# Tuning a nanobody interface against the YcgR PilZ domain

The target is the PilZ domain of the flagellar brake protein YcgR from Janthinobacterium sp.

Target sequence: QRREFYRVPTPLTAPVSCTVPYTTEGVTIEVATTLHNISGGGVSLVDEKKLLSTTIGLTYQNCKIVLPGSGLITVALQVRNVLELTLTNGKSINRIGCEFINPSNGTLATVQKYIT

Starting nanobody, numbered sequentially along the chain: EVQLVESGGGLVQPGRSLTLSCAASGFTVDDYLVGWYRQAPGKQRELVAAILRDLTIYADSVKGRFTISRDNAKNSIYLQMNSLRPEDTALYYCARLAPYNRNEPSVWGQGTQVTVSS

Modelled complex:
Amino acid sequence: QRREFYRVPTPLTAPVSCTVPYTTEGVTIEVATTLHNISGGGVSLVDEKKLLSTTIGLTYQNCKIVLPGSGLITVALQVRNVLELTLTNGKSINRIGCEFINPSNGTLATVQKYIT
Amino acid sequence: EVQLVESGGGLVQPGRSLTLSCAASGFTVDDYLVGWYRQAPGKQRELVAAILRDLTIYADSVKGRFTISRDNAKNSIYLQMNSLRPEDTALYYCARLAPYNRNEPSVWGQGTQVTVSS
């Protein structure tokens, strides 16, 4: 039986960054996103420039999240859902719900410290 | 089947311009990191320019002279090459690079030759 994780919103005045790296054929890009929320089981990403693939089940490897007051984590994030939002200025963004894949105990402890 | 077909190469004088085209089939170009590579005789293949959505990347040697663009309706990418120099002479390849999935192979076209000579 699966337990739901409590999601903690990140404040707009103190955004939490998530860097999604991607290297192929001598090209490295790092896609900068921010968190909409975080739990012990995953995060929701705000992809303002729609740079990330939204394929359900895709795993973003080696994502770096800087949690204020708690530390840096490096995680694998698997896409579970996608919501396209139109902002009040007419701009369209993606909000991507992700699950942590095989997080270490240290990663989980760092996330819990931030949430508490 | 994923395919990339380049066109637009040729022989041009220094200082002139060319536009390369790459027609893609079997995938949507807007969903992938796609771009142009080139290989001159005796050299390794090198990145020229790449595009993912609104993000563009250029090699230092071509910045300010070359522009990559995408037409989603034609499922195509382009390389506008201005102020061409003899050192731009190379076989130019269009490539679909894997997005965020290390197990998905890169796909390459057969290339189009650009020769810059007097």

All structures and outcomes described here come from computation, and none has been measured in an experiment.

## CDR3 and CDR1

The first step is S106Y in the nanobody's CDR3, where the serine rests against target E25 and hydrogen bonds to it. With S106Y in place, the target is predicted to be engaged about as well as by the starting design, which remains the current lead. The tyrosine still lies against target E25 but bonds to target T24 instead, probably an even trade of polar partners.

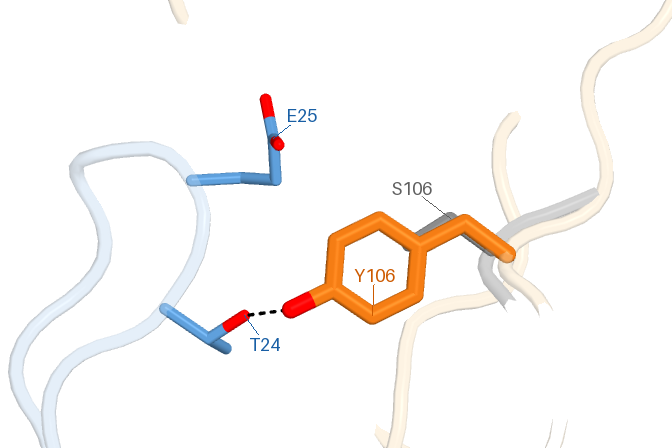
S106Y near target T24 and E25, with the old binder laid onto the new pose, the old side chain gray, the new one orange and target residues blue. In every panel, a dashed line is a polar contact in that particular model; the text goes by what most predictions agree on, which may be fewer bonds.

Next comes D31N in CDR1, at an aspartate with no consistent target contact. For the D31N variant, the modelled interface binds better, and it becomes the current lead. The asparagine makes no consistent contact either. The mutation removes a negative charge, but the contacts do not explain the gain.

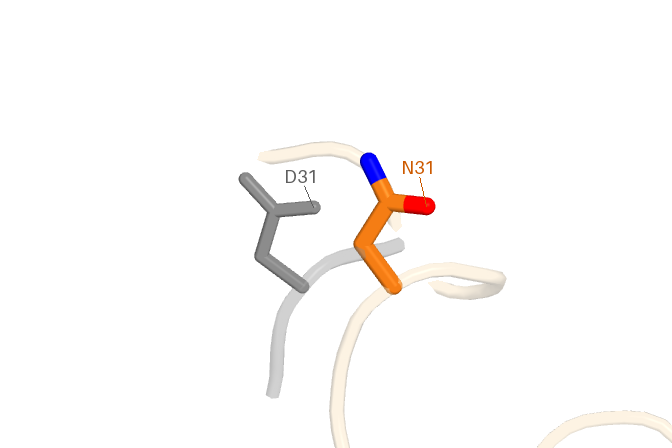
D31N, with no target residue close enough to be drawn.

Back in CDR3, Y100W replaces a tyrosine that, in the current lead, sits among target V20, P21, Y22, L58 and Y60. It also hydrogen bonds to the backbone of target P21 and, through its own backbone, to target Y22. Predicted affinity rises for this variant, and Y100W is carried forward. The tryptophan lacks those hydrogen bonds but touches target V20, P21, Y22, V31, L52, S53 and L58. Its larger ring system probably fills this mostly hydrophobic patch more completely.

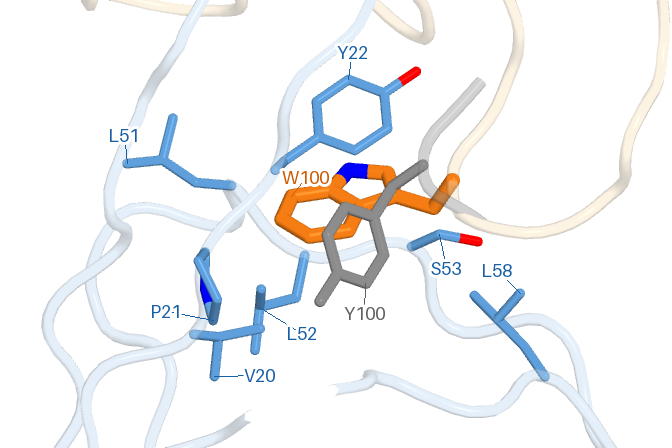
Y100W among target V20, P21, Y22, L51, L52, S53 and L58.

## The loops facing target Y22, E25, I29 and L58

The following step combines L55I in CDR2 with A98P and N101D in CDR3. Beforehand, binder L55 leans on target I29, the A98 backbone bonds to target Y22, and N101 touches target L58. What these mutations produce in the model is essentially unaltered binding, so they are not kept. I55 only grazes the target, while P98 preserves the backbone bond and meets target T24 and E25. D101 adds a hydrogen bond to target T55, and binder D54 forms a salt bridge with target K49. Looser packing at position 55 may offset these additions.

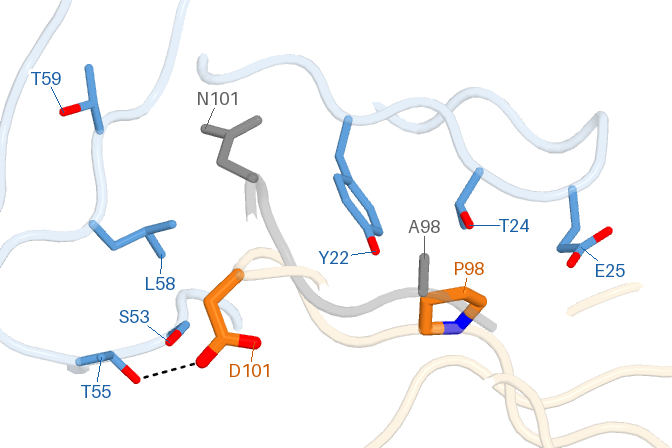
A98P and N101D with target Y22, T24, E25, S53, T55, L58 and T59.

S106T adds a methyl group to the binder serine that bonds to target E25. In our computational screen, it is predicted to leave binding about unchanged, and the current lead stays. The threonine keeps the bond and also rests against target E25, while binder W108 loses its contact there. Either small hydroxyl side chain seems able to serve this glutamate.

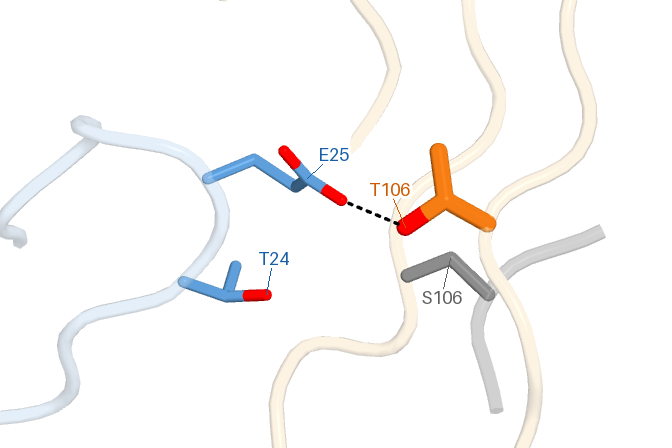
S106T beside target T24 and E25.

A98W and W100K are tried together. Binder A98 bonds through its backbone to target Y22, and W100 covers the patch around target V20, Y22, V31 and L52. With both mutations in place, predicted engagement of the target is worse than for the current lead, and the pair is dropped. K100 merely brushes target T23, while W98 touches target S53 and shifts its backbone bond to target T24. A charged, flexible lysine is probably a poor substitute for a broad ring, though the bulk at position 98 could also be responsible.

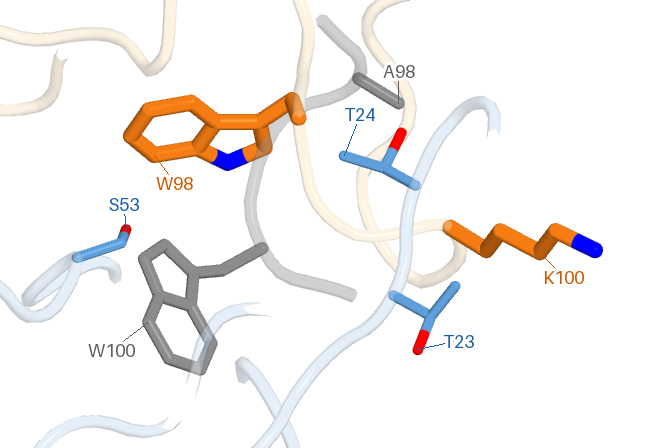
W100K and A98W with target T23, T24 and S53, the old binder laid onto the new pose.

N101D is now tested alone, at the binder asparagine that lies against target L58. The variant's interface is predicted to bind much the same, so the current lead keeps N101. The aspartate only skims target T55 and L58, without the hydrogen bond seen in the earlier combination. A negative charge here apparently offers little by itself.

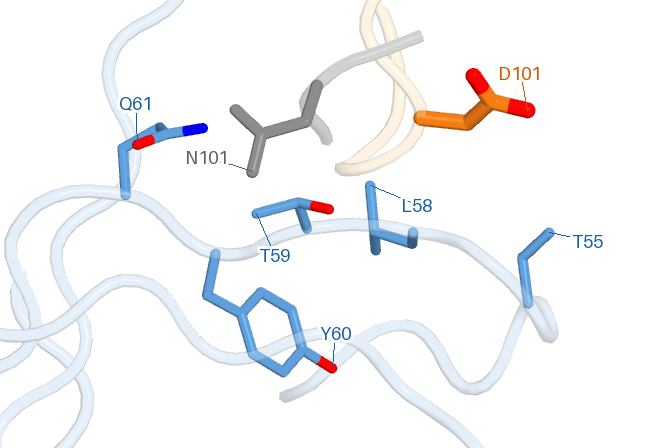
N101D with target T55, L58, T59, Y60 and Q61.

P99K replaces a binder proline that is only just in contact with target Y22. Computed affinity stays roughly level with the current lead, and the mutation is set aside. The lysine makes equally little contact with that tyrosine. Elsewhere, the changes include a salt bridge gained between binder D54 and target K49 and packing lost between binder L55 and target I29, and they may simply cancel.

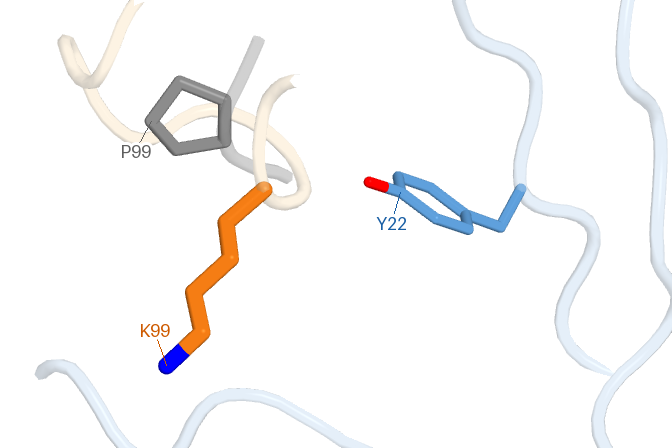
P99K next to target Y22.

The next step joins A98P, P99L, N101D and S106T. In the current lead, the A98 backbone bonds to target Y22, P99 grazes the same residue, N101 touches target L58, and S106 bonds to target E25. What the combination produces is tighter predicted binding, and all four mutations are carried forward.

P98 and T106 preserve the existing bonds. L99 now presses against target Y22 and bonds to it through the backbone, while D101 hydrogen bonds to target S53 and T55 and stays against target L58. A carboxylate suits serine and threonine, whose hydroxyls can donate hydrogen bonds. Since N101D and S106T each changed little alone, moving the proline from 99 to 98 may shape the loop so that the aspartate reaches its partners. No single mutation can be given the credit.

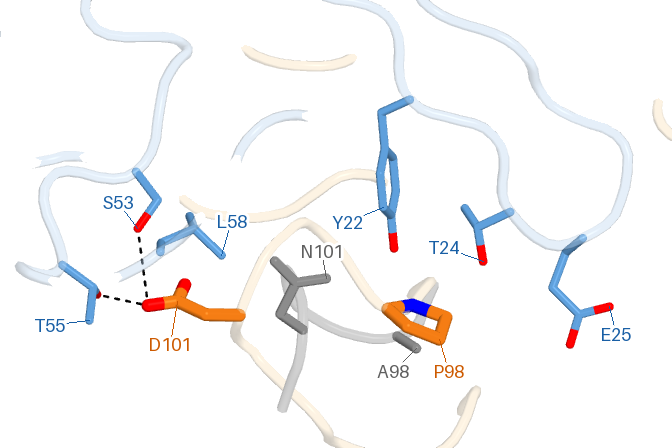
N101D and A98P with target Y22, T24, E25, S53, T55 and L58, the old binder laid onto the new pose.

## CDR2 and the surface around target I29 and K49

T56I and I57V alter neighbors in CDR2. Binder T56 has no lasting target contact, and I57 rests on target I29. Our screen predicts that the pair strengthens binding, and both join the current lead. I56 also lacks a lasting contact, and the shorter V57 only brushes target T28 and I29. These contacts offer no clear reason for the improvement, and the effects of the two mutations cannot be separated.

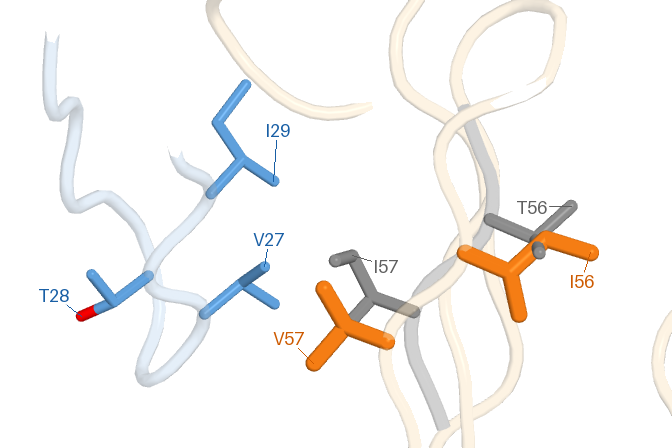
I57V and T56I with target V27, T28 and I29.

R53T replaces a binder arginine that bonds to the backbone of target K49 and touches target L51. With R53T in place, the target is expected to be engaged better than by the current lead, so the mutation is kept. The threonine fits against target K49 and L51. Meanwhile, binder R102 takes over a hydrogen bond to the target L51 backbone from binder W100. Removing a long, positive side chain beside a lysine plausibly eases charge repulsion and crowding.

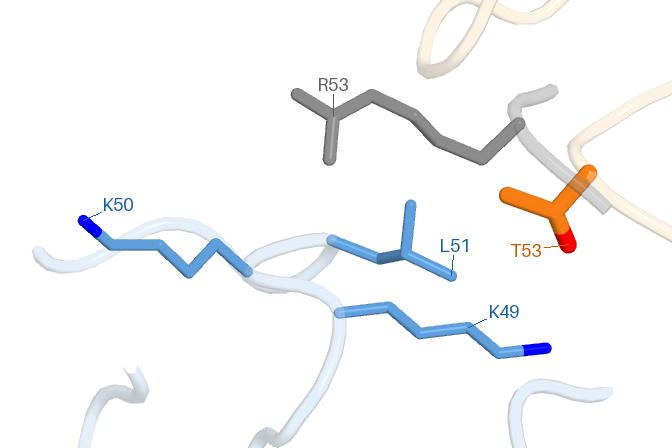
R53T with target K49, K50 and L51.

L55I returns, this time with N103F and E104P in CDR3. Binder L55 now only skims target E30, and neither N103 nor E104 holds a contact with the target. For this variant, the modelled interface binds slightly better, and it becomes the current lead. I55 settles on target I29 and V31, a natural match between aliphatic side chains, and binder V57 gains contact with target V27. F103 and P104 still hold no contact, so any contribution from them is probably through loop shape. The small gain belongs to the set as a whole.

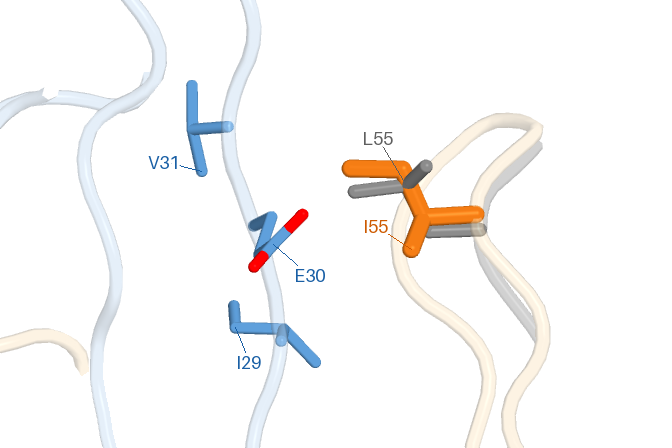
L55I with target I29, E30 and V31.

## The middle of CDR3 and target Y22, S53 and T55

D101R reverses the charge of the binder aspartate that bonds to target S53 and T55 and lies against target L58. Predicted affinity falls sharply relative to the current lead, which keeps D101. The arginine loses all of these interactions and scarcely reaches target Y22. Its side chain is much longer and cannot accept hydrogen bonds as a carboxylate does, which probably makes it a misfit at this polar site.

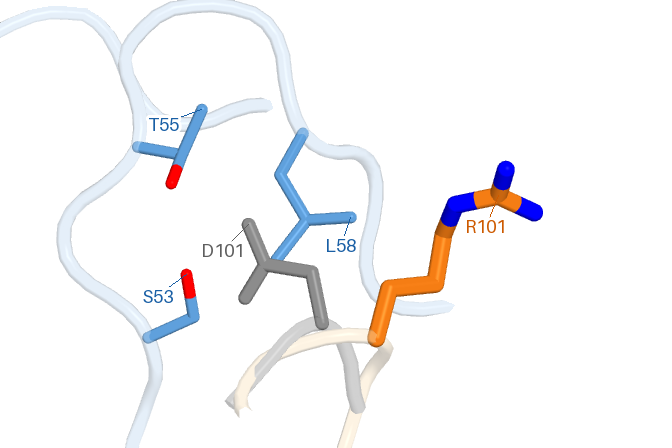
D101R with target S53, T55 and L58.

L99I is paired with F103G. Binder L99 leans on target Y22, while F103 has no regular partner on the target. What the pair produces is far weaker computed binding, and neither mutation is kept. I99 makes only glancing contact with target Y22 and L51, and binder R102 comes away from target S53. Isoleucine branches close to the backbone and may fit awkwardly, or glycine may make the loop too flexible. This step cannot tell the two explanations apart.

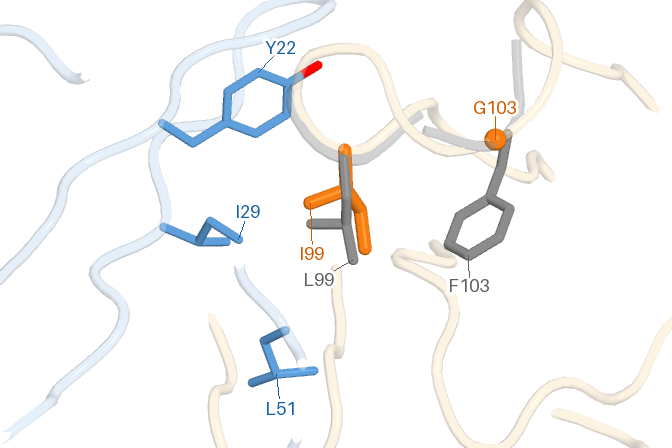
L99I and F103G with target Y22, I29 and L51.

P98M changes the binder proline whose backbone bonds to target Y22. In our computational screen, it is predicted to weaken binding greatly, so the proline stays. The methionine retains the backbone bond, but binder D101 loses its packing against target L58, binder R102 against target S53, and binder T53 against target K49. Alanine served here in earlier designs, which suggests that the position needs a compact residue and that a longer one disturbs how the loops sit.

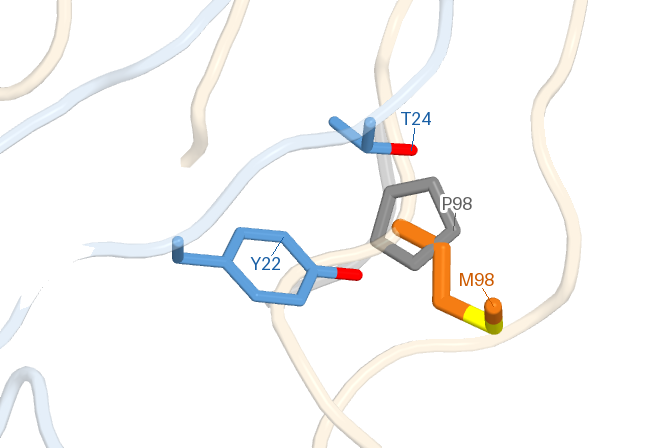
P98M beside target Y22 and T24.

D101P puts a proline in place of the binder aspartate, whose partners are target S53, T55 and L58. With D101P in place, the target is predicted to be engaged far worse than by the current lead, and the mutation is discarded. P101 has only faint contact with target Y22. Its side chain cannot hydrogen bond and its ring restricts the backbone, so small size alone seems insufficient here.

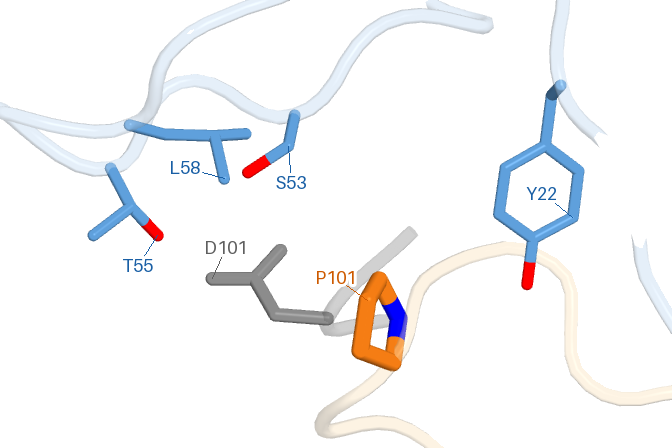
D101P with target Y22, S53, T55 and L58.

D101Y tries an aromatic residue at the same binder position, again replacing the side chain that bonds to target S53 and T55. For the D101Y variant, the interface is predicted to bind far worse, and the current lead is unchanged. The modelling finds no reliable placement for this nanobody, so its contacts cannot be interpreted. A bulky ring plausibly does not fit where the short, polar asparagine and aspartate do.

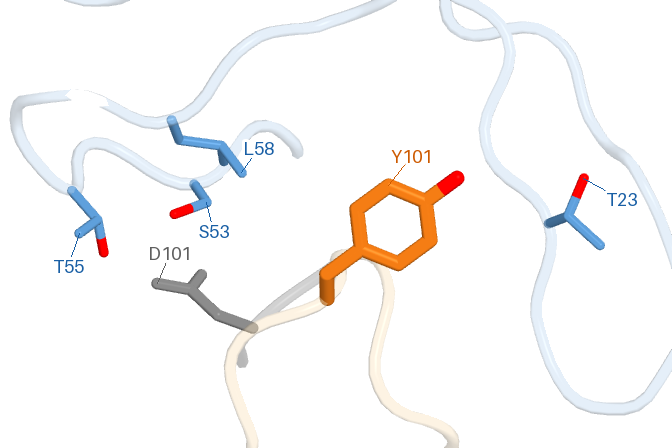
D101Y with target T23, S53, T55 and L58.

## CDR2 and CDR3 around target I29 and L51

T53S, I55R and P98H span both loops. Binder T53 touches target K49 and L51, I55 sits on target I29 and V31, and the P98 backbone bonds to target Y22. Computed affinity falls steeply for this variant, and none of the mutations is retained. The modelled complex is too uncertain to show new contacts. A larger residue at 98 echoes P98M, and arginine at 55 would bring charge to a hydrophobic surface, but the cause cannot be assigned to any one mutation.

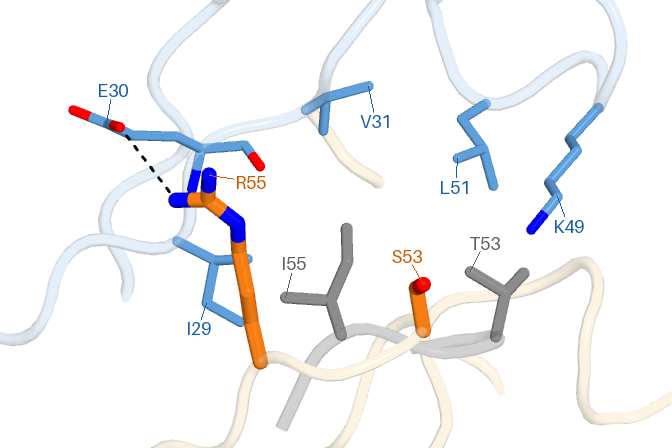
I55R and T53S with target I29, E30, V31, K49 and L51.

L99M exchanges the binder leucine that rests on target Y22 for an unbranched side chain of similar size. What it produces in the model is largely unaltered binding, and the current lead keeps L99. The methionine lies against target L51 instead, apparently swapping one hydrophobic contact for another of similar value.

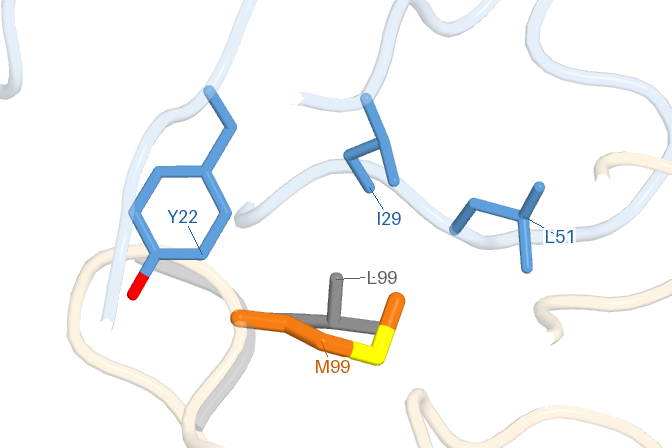
L99M with target Y22, I29 and L51.

## The whole interface

The best design overall carries D31N, R53T, L55I, T56I, I57V, A98P, P99L, Y100W, N101D, N103F, E104P and S106T. It is predicted to bind far better than the starting nanobody, and its interface is modelled with confidence.

Final sequence: EVQLVESGGGLVQPGRSLTLSCAASGFTVDNYLVGWYRQAPGKQRELVAAILTDIIVYADSVKGRFTISRDNAKNSIYLQMNSLRPEDTALYYCARLPLWDRFPPTVWGQGTQVTVSS

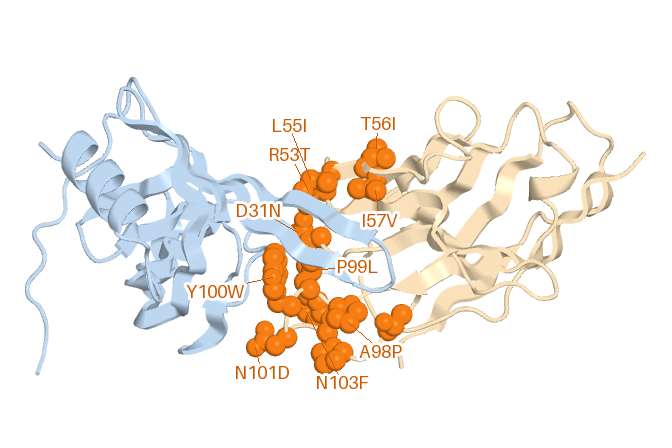
The final complex, with the target pale blue, the binder pale orange and the side chains that differ from the start shown as orange spheres.

The predictions favor an interface centered on CDR3. Binder position 100 suits a large aromatic residue, with tryptophan finally sitting among target V20, Y22, V31, L52 and Y60. Position 101 suits a short hydrogen bond acceptor for target S53 and T55, although aspartate is part of a predicted gain only alongside other loop mutations. Position 98 is best kept compact, with its backbone bonded to target Y22. Binder positions 99 and 106 are more tolerant: leucine and methionine do similarly at 99, as do serine, threonine and tyrosine beside target E25 at 106.

Around this center, binder R102 bonds to the backbone of target K50 and L51, and framework residues Y37 and L47 meet target E25 and V27. In CDR2, the models favor threonine over arginine at 53, next to the salt bridge from binder D54 to target K49, and aliphatic side chains at 55 and 57 along target V27, I29 and V31.

The predictions argue most clearly against arginine, proline or tyrosine at binder position 101 and methionine at 98. Tryptophan or histidine at 98, lysine at 100, arginine at 55, and L99I with F103G also call for caution, though each appears only in a combination predicted to weaken binding.